Scientist: The surface we are covering is a helix and its flanking loops on arsenate reductase ArsC, from an unclassified Campylobacter. The design is a 77-residue minibinder.

Target: MKVAFICVHNSCRSQIAEALAKSKRLNNIEFYSAGTSLKPINPKAIRYLKSEFNIDISKEKSKLIDSLADIDYVITMGCNVECPSLKHNIARYDFGIADPSDYSKKDFIKTIYEIDKKIDEFLKNIGVLDEK

Starting binder: GGKILAEIEVYDDDGNILGAAIMQEEVLKQMSVKDVKEYIKKLVKDFKEDEELRPAAERVKKIFNKALEIKKEWEKQ

A model of the two together, with the target as the first chain:
Amino acid sequence: MKVAFICVHNSCRSQIAEALAKSKRLNNIEFYSAGTSLKPINPKAIRYLKSEFNIDISKEKSKLIDSLADIDYVITMGCNVECPSLKHNIARYDFGIADPSDYSKKDFIKTIYEIDKKIDEFLKNIGVLDEK
Amino acid sequence: GGKILAEIEVYDDDGNILGAAIMQEEVLKQMSVKDVKEYIKKLVKDFKEDEELRPAAERVKKIFNKALEIKKEWEKQ
């Protein structure tokens, strides 16, 4: 099973989501992220994923959607991103998260925790993560 | 192709990453000169506002201004 997190630049929200999802170390599910264009990874994402979750994304790069194949689920982070290179039978979800790129430290960190909560809810909804 | 044109990594005393930034060639190609200038301003501001990253802020500015000069040179060709 393959899940892709998508935002416009793949520099912030989708990178955070991919890193958080991978950190759960789940079996039989793979996580990716991509965008419709490229920008450098947001430094706050690098800084606060490390400080809050001990996750290092300093070596990651933004990727175009065209680099993805065989995706089962597409999750848009809060933008109307078209994914023309993906298959028609892909399940699509939206997390509805505003772009935090210019937020202060406190609000940026709050957004990271919001993304983590949305990932858990999604995984429970598709039966990958057991509920308490 | 993932040629790196500018890079910084800042570590704490235990060797853990505190902050980083990378400008790859393929990313710089998709940015305007205006986008690069704005990115560098935000990057330097973020480093200056973080107590642990602030000592690296002038180094960040110097390193990433090299990427801006590369972009300007590309647009002359």
């Amino acid at each position: 099973m393959k899940v892709a997190f998508i935002c416009v630049h793949n520099s912030c929200r989708s990178q955070i989501a991919e890193a958080l999802a991978k950190s759960k170390r789940l079996n039989n599910i793979e996580f990716y992220s991509a965008g419709t264009s490229l920008k450098p990874i947001n430094p706050k994402a690098i800084r606060y994923l490390k400080s809050e979750f001990n996750i290092d994304i300093s070596k990651e790069k933004s990727k175009l959607i065209d680099s993805l194949a065989d995706i089962d689920y597409v999750i848009t982070m809060g933008c109307n991103v078209e994914c023309p290179s993906l298959k028609h039978n892909i399940a699509r979800y939206d997390f509805g998260i505003a772009d935090p790129s210019d937020y202060s430290k406190k609000d940026f960190i709050k957004t990271i925790y919001e993304i983590d909560k949305k990932i858990d809810e999604f995984l429970k909804n598709i039966g990958v993560l057991d509920e308490k | 192709g993932g040629k790196i044109l500018a890079e910084i990594e800042v570590y704490d005393d235990d060797g853990n990453i505190l902050g980083a930034a990378i400008m790859q060639e393929e990313v710089l190609k998709q940015m305007s000169v205006k986008d690069v200038k704005e990115y560098i301003k935000k990057l330097v501001k973020d480093f200056k506002e973080d107590e642990e990253l602030r000592p690296a802020a002038e180094r960040v500015k110097k390193i990433f201004n090299k990427a801006l000069e590369i972009k300007k040179e590309w647009e002359k060709q």

What does that surface offer?

Colleague: The target presents basic K44, R47, K50, K59 and K61 among nonpolar L38, P40, P43 and I46. The binder meets them with two strands, two helices and connecting loops. Every structure here, and every gain, loss or tie, is a computed estimate, with nothing measured. Each mutant is compared with the baseline, the best design up to that point.

Scientist: What does E52S do, in a binder loop?

Colleague: It is predicted to bind more weakly. The salt bridge to the target's R47 becomes a hydrogen bond, and binder D46 loses its bridge to K44. A short, neutral serine is probably a poor replacement for a carboxylate beside arginine.

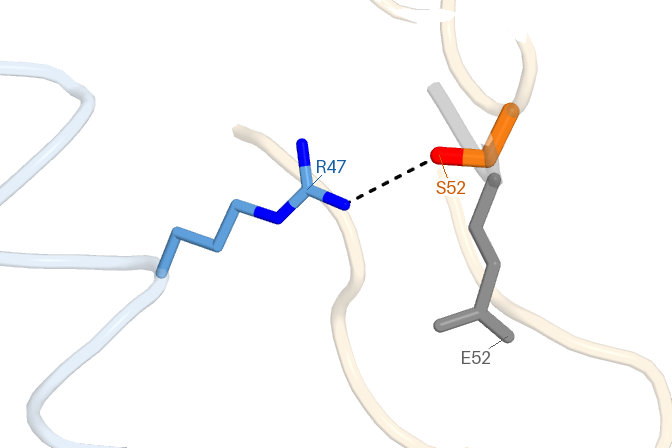
E52S near target R47, with the old side chain gray, the new one orange and the target's residues blue. Dashes in these pictures mark polar contacts in a single prediction; only those that persist from model to model count as bonds in the text.

Scientist: And E26R, in the binder's first helix?

Colleague: A large predicted loss. Glutamate pairs with the target's K61, whereas the arginine mutant cannot be placed reliably on the target. Repulsion between positive charges is a plausible cause.

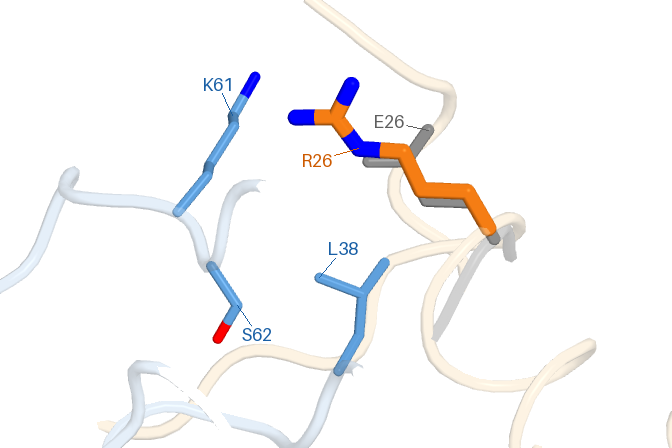
E26R with target L38, K61 and S62.

Scientist: Next door, V27D?

Colleague: Predicted binding weakens. Valine nestles against the target's L38, K39 and P40; with aspartate, the binding geometry is uncertain. I infer that this spot needs nonpolar contact, despite the nearby lysine.

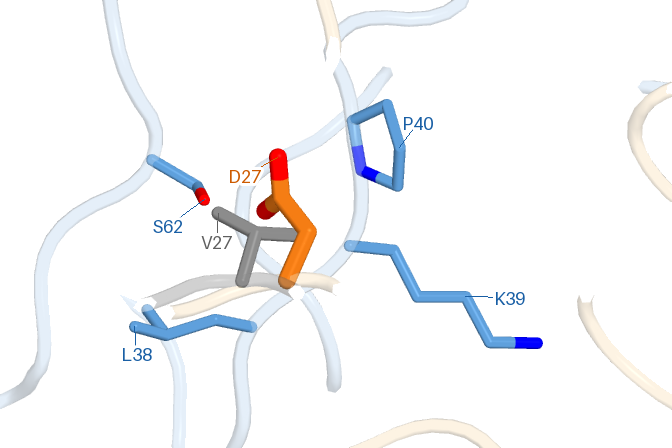
V27D beside target L38, K39, P40 and S62.

Scientist: How about I17F, in the loop before the binder's second strand?

Colleague: That mutant is predicted to bind more tightly and becomes the baseline. Isoleucine rests on the target's K50, while phenylalanine also reaches I46, perhaps covering more nonpolar surface. Binder Q24 and K42 also gain hydrogen bonds to the target backbone, at E60 and S101 respectively.

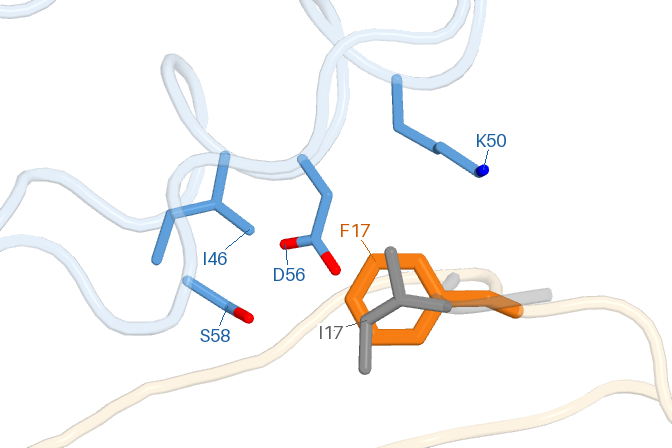
I17F among target I46, K50, D56 and S58.

Scientist: What about A21M, in the second strand?

Colleague: It is predicted to bind much more weakly. Alanine only grazes the target's P43, and methionine presses against it. But binder L18 and Q24 lose their hydrogen bonds to R47 and E60, and D46 stops packing against K44. The extra bulk may push the strand out of position.

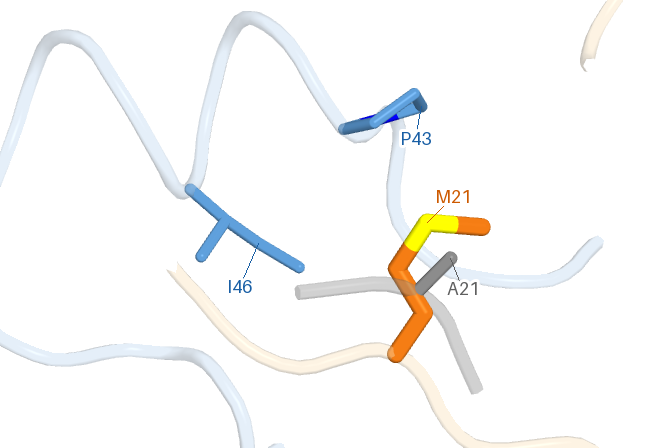
A21M facing target P43 and I46.

Scientist: In the same strand, L18I?

Colleague: A predicted gain, and we carry it forward. Both residues make a backbone hydrogen bond to the target's R47. The difference lies nearby, as binder F17 now contacts D56 and A20 settles against I46. Isoleucine branches close to the backbone and favors strands, so it may steady this segment.

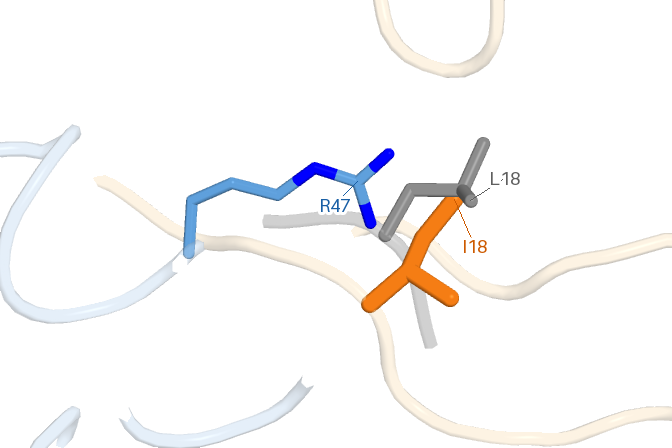
L18I alongside target R47.

Scientist: And I18K?

Colleague: Predicted affinity falls sharply. The backbone bond to R47 survives, and binder Q24 gains one to the target's S62 backbone. However, the binder's F17, K42 and D46 give up contacts with D56, S101 and K44, respectively. Lysine may support the strand less well, and it brings positive charge near an arginine.

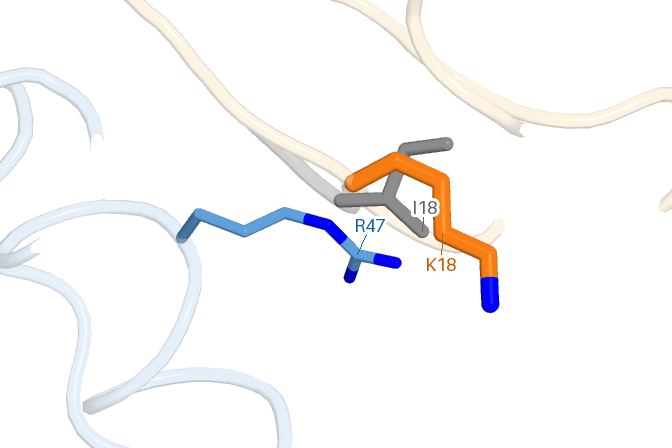
I18K alongside target R47.

Scientist: What happens with Q30H+K42S, one in each binder helix?

Colleague: The pair is predicted to bind more tightly, giving a new baseline. Histidine lies against the target's L38, as glutamine does. Serine has no lasting target contact, surrendering lysine's hydrogen bond to S101 and salt bridge to D102. Binder E26 regains its bridge to K61, which has lapsed along the way, while A20 slips off I46. Neither substitution appears alone, so neither can take the credit.

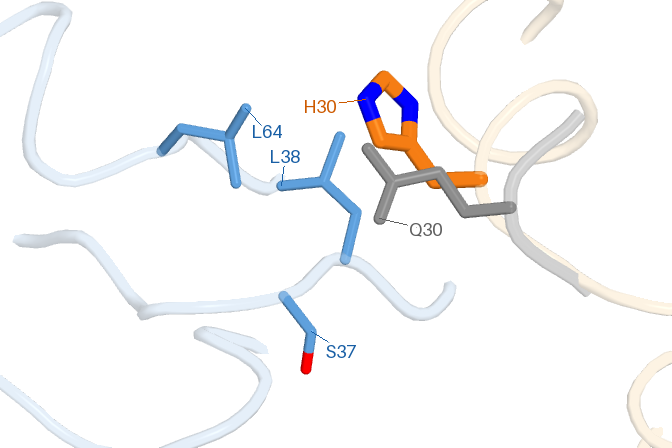
Q30H with target S37, L38 and L64.

Scientist: L43M, in the binder's second helix?

Colleague: Predicted binding is about the same, so the baseline stays. Either side chain covers the target's P43, suggesting that a similarly sized nonpolar residue will do. A new contact between binder L53 and R47 brings no evident benefit.

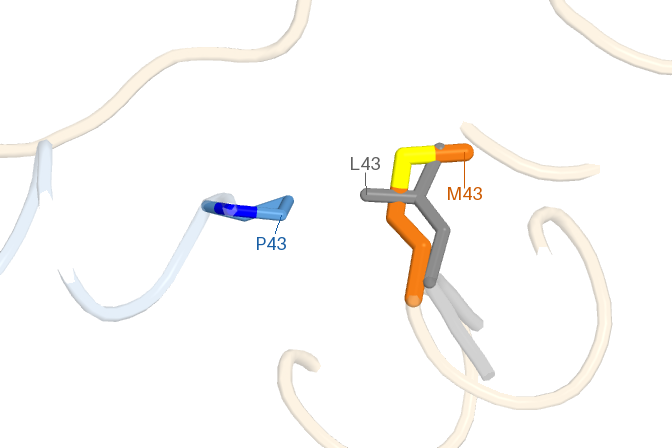
L43M against target P43.

Scientist: And E9D, in the first strand?

Colleague: No real change is predicted, and we keep glutamate. Aspartate still forms the salt bridge with the target's K59, so that pairing seems to tolerate a shorter acid.

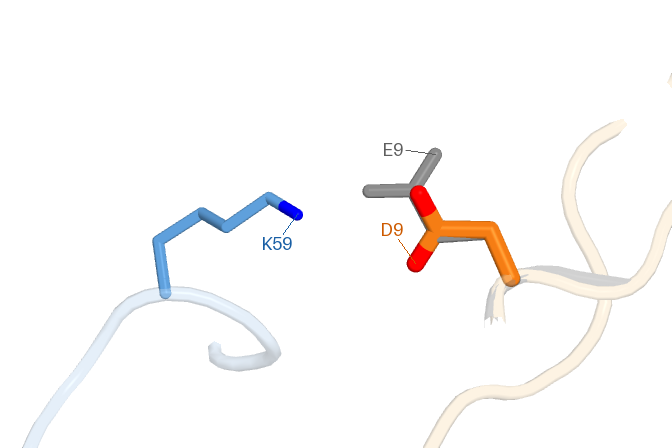
E9D opposite target K59.

Scientist: What about G2N, near the binder's amino terminus?

Colleague: A predicted tie, leaving the baseline as it is. Glycine has no consistent partner, whereas asparagine touches the target's K61, and binder H30 adds contact with L64. These additions may be too peripheral to matter.

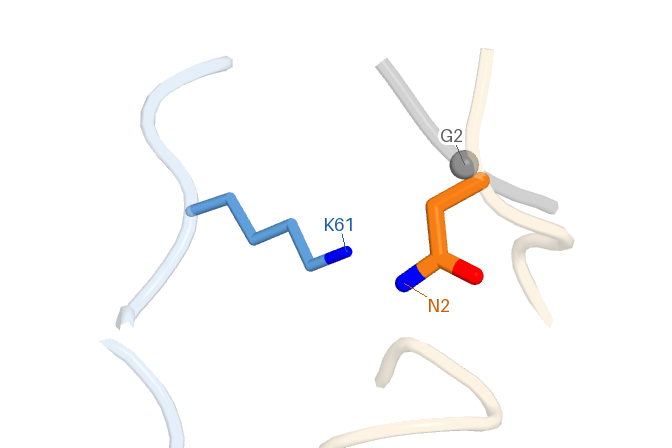
G2N near target K61.

Scientist: How does G1R+D50H fare, at the terminus and in a binder loop?

Colleague: It brings a large predicted loss. Glycine skims the target's K61, and arginine finds no stable partner. Histidine leans on R47 without aspartate's salt bridge. Binder I18 loses its backbone bond to R47 and E52 its bridge, while D46 switches its bridge from K44 to R47 and L53 moves against R47. That reshuffling makes me suspect D50H, though the pair doesn't isolate it.

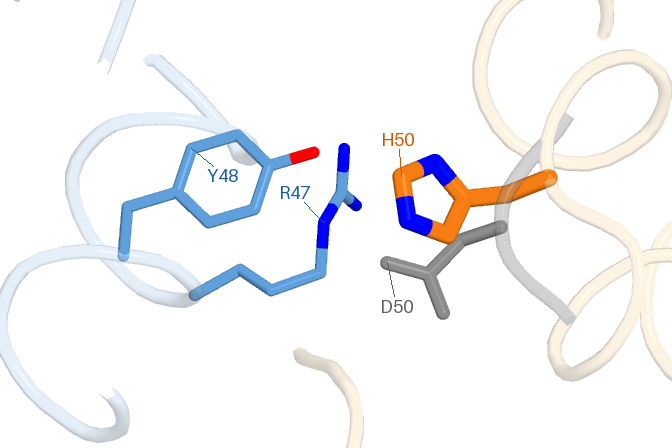
D50H with target R47 and Y48.

Scientist: And A20F+Q24L, both in the second strand?

Colleague: This mutant is predicted to bind far more weakly. Phenylalanine sits against the target's I46 and S58, which alanine only brushes. Leucine keeps glutamine's contact with K61 but cannot make its hydrogen bond to the E60 backbone. Binder E9 also loses its bridge to K59, and F17 leaves K50. Crowding, the missing polar group, or both could be responsible.

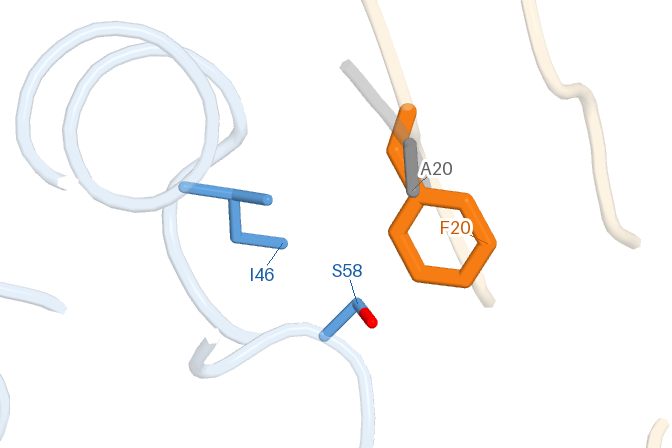
A20F facing target I46 and S58.

Scientist: Y39W, in the binder's second helix?

Colleague: It comes out level in predicted affinity and is not adopted. Either ring lies against the target's P40, a common partnership for aromatics and proline. Binder A20 gains contact with I46 while Q24 loses its bond to E60, changes that may offset each other.

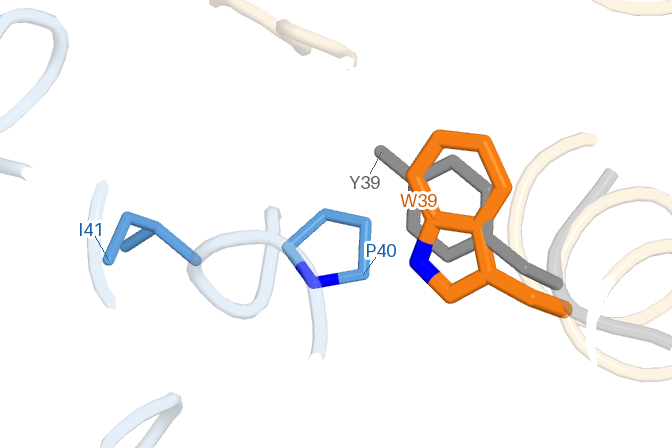
Y39W beside target P40 and I41.

Scientist: Then Y39L+E52Y?

Colleague: Weaker binding is predicted. Leucine still meets the target's P40, and tyrosine rests against R47 in place of a salt bridge. Binder D50 and L53 add packing against R47, and A20 against I46, without making up the difference. The lost charge would fit the E52S result, but Y39L could contribute too.

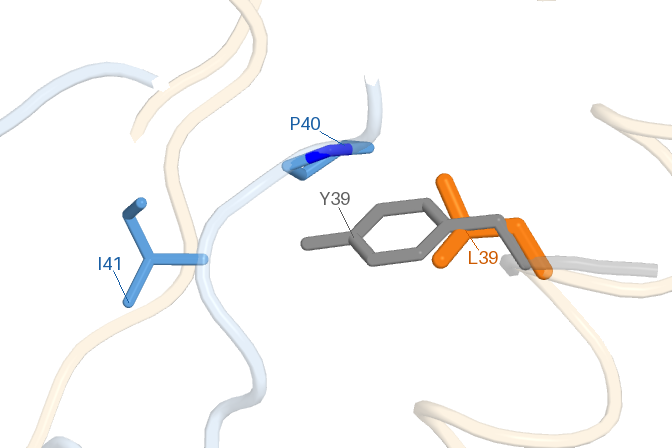
Y39L beside target P40 and I41.

Scientist: What does E26D do?

Colleague: Predicted binding holds steady, and the baseline stands. Aspartate preserves the bridge to the target's K61. Taken with E26R, this suggests that charge matters more here than length.

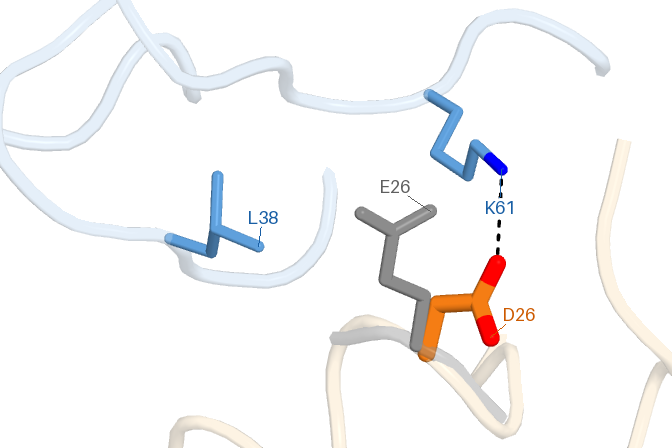
E26D with target L38 and K61.

Scientist: And E52N?

Colleague: The predicted loss is large. Asparagine hardly reaches the target's R47, so the salt bridge goes, and binder Q24 loses its bond to E60. Every mutant that removes this acid is predicted to bind more weakly, which points to a need for its charge.

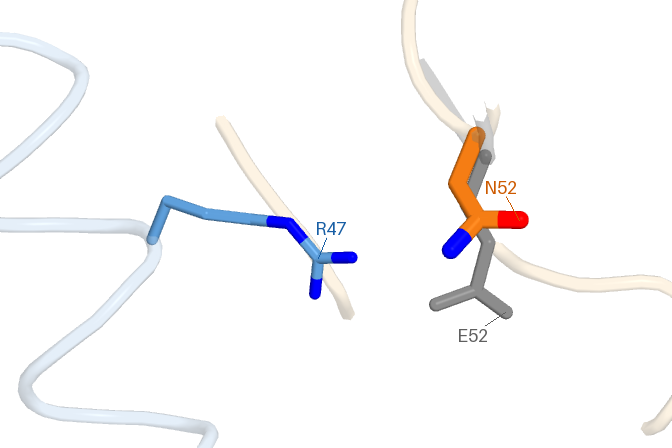
E52N near target R47.

Scientist: Back in the earlier loop, F17Y?

Colleague: It is predicted to bind more weakly. Tyrosine keeps contact with the target's K50 and D56 and adds a hydrogen bond to S58, but leaves I46. Accommodating the hydroxyl may draw the ring away from that nonpolar partner.

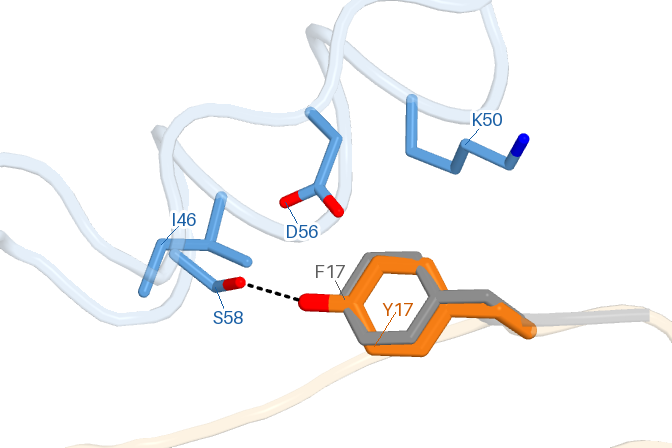
F17Y among target I46, K50, D56 and S58.

Scientist: And F17L?

Colleague: Little difference is predicted, so phenylalanine stays. Leucine makes only glancing contact with the target's K50, D56 and S58 and loses I46. The contacts don't explain the tie, and it cautions against treating either the ring or the I46 contact as essential.

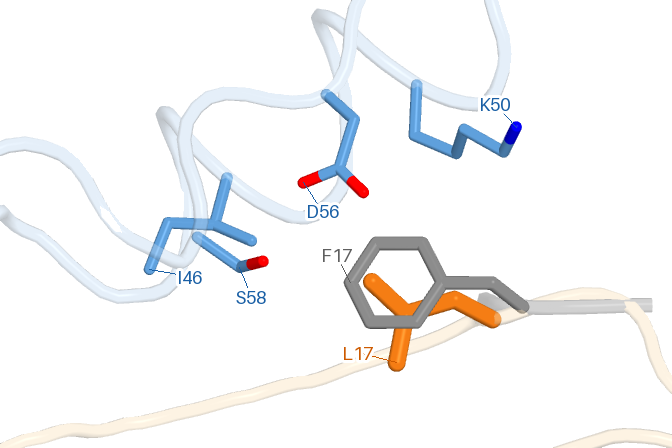
F17L among target I46, K50, D56 and S58.

Scientist: Which design comes out best overall?

Colleague: The one carrying I17F+L18I+Q30H+K42S. It is predicted to bind much more tightly than the starting design, with a confidently modelled interface.

Final binder: GGKILAEIEVYDDDGNFIGAAIMQEEVLKHMSVKDVKEYIKSLVKDFKEDEELRPAAERVKKIFNKALEIKKEWEKQ

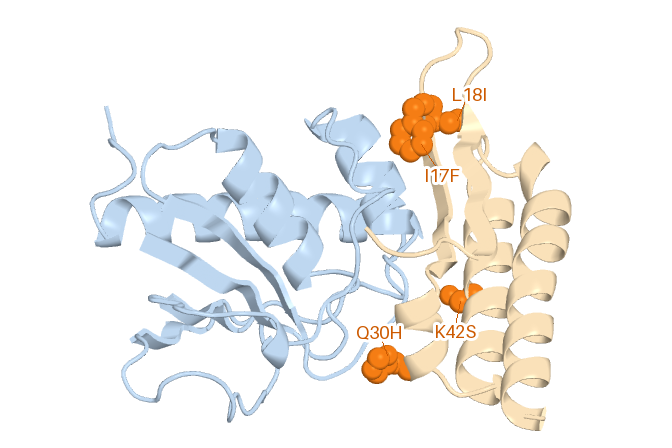
The whole final complex, with the target pale blue, the binder pale orange and the side chains that differ from the start as orange spheres.

Scientist: So what does this target want from a binder?

Colleague: The predictions favor acids facing its basic residues: binder E7 and E9 at K59, E26 at K61, D46 at K44, and D50 and E52 at R47. Aspartate serves equally well at binder positions 9 and 26.

They also favor nonpolar cover for the target's L38, P40 and P43, supplied by binder M23, V27, M31, Y39 and L43, with tryptophan tolerated at 39 and methionine at 43. Binder position 17 suits phenylalanine or leucine, and 18 suits isoleucine, whose backbone bonds to R47. H30 and S42 are supported only as a pair.

On the binder, the predictions argue against positive charge at 18 or 26, aspartate at 27, tyrosine at 17 and removing the acid at 52. Keep 21 small. Evidence from paired substitutions also suggests, less firmly, retaining A20, Q24 and D50. An added contact is a poor bargain in these models when it disturbs the salt bridges and backbone bonds around it.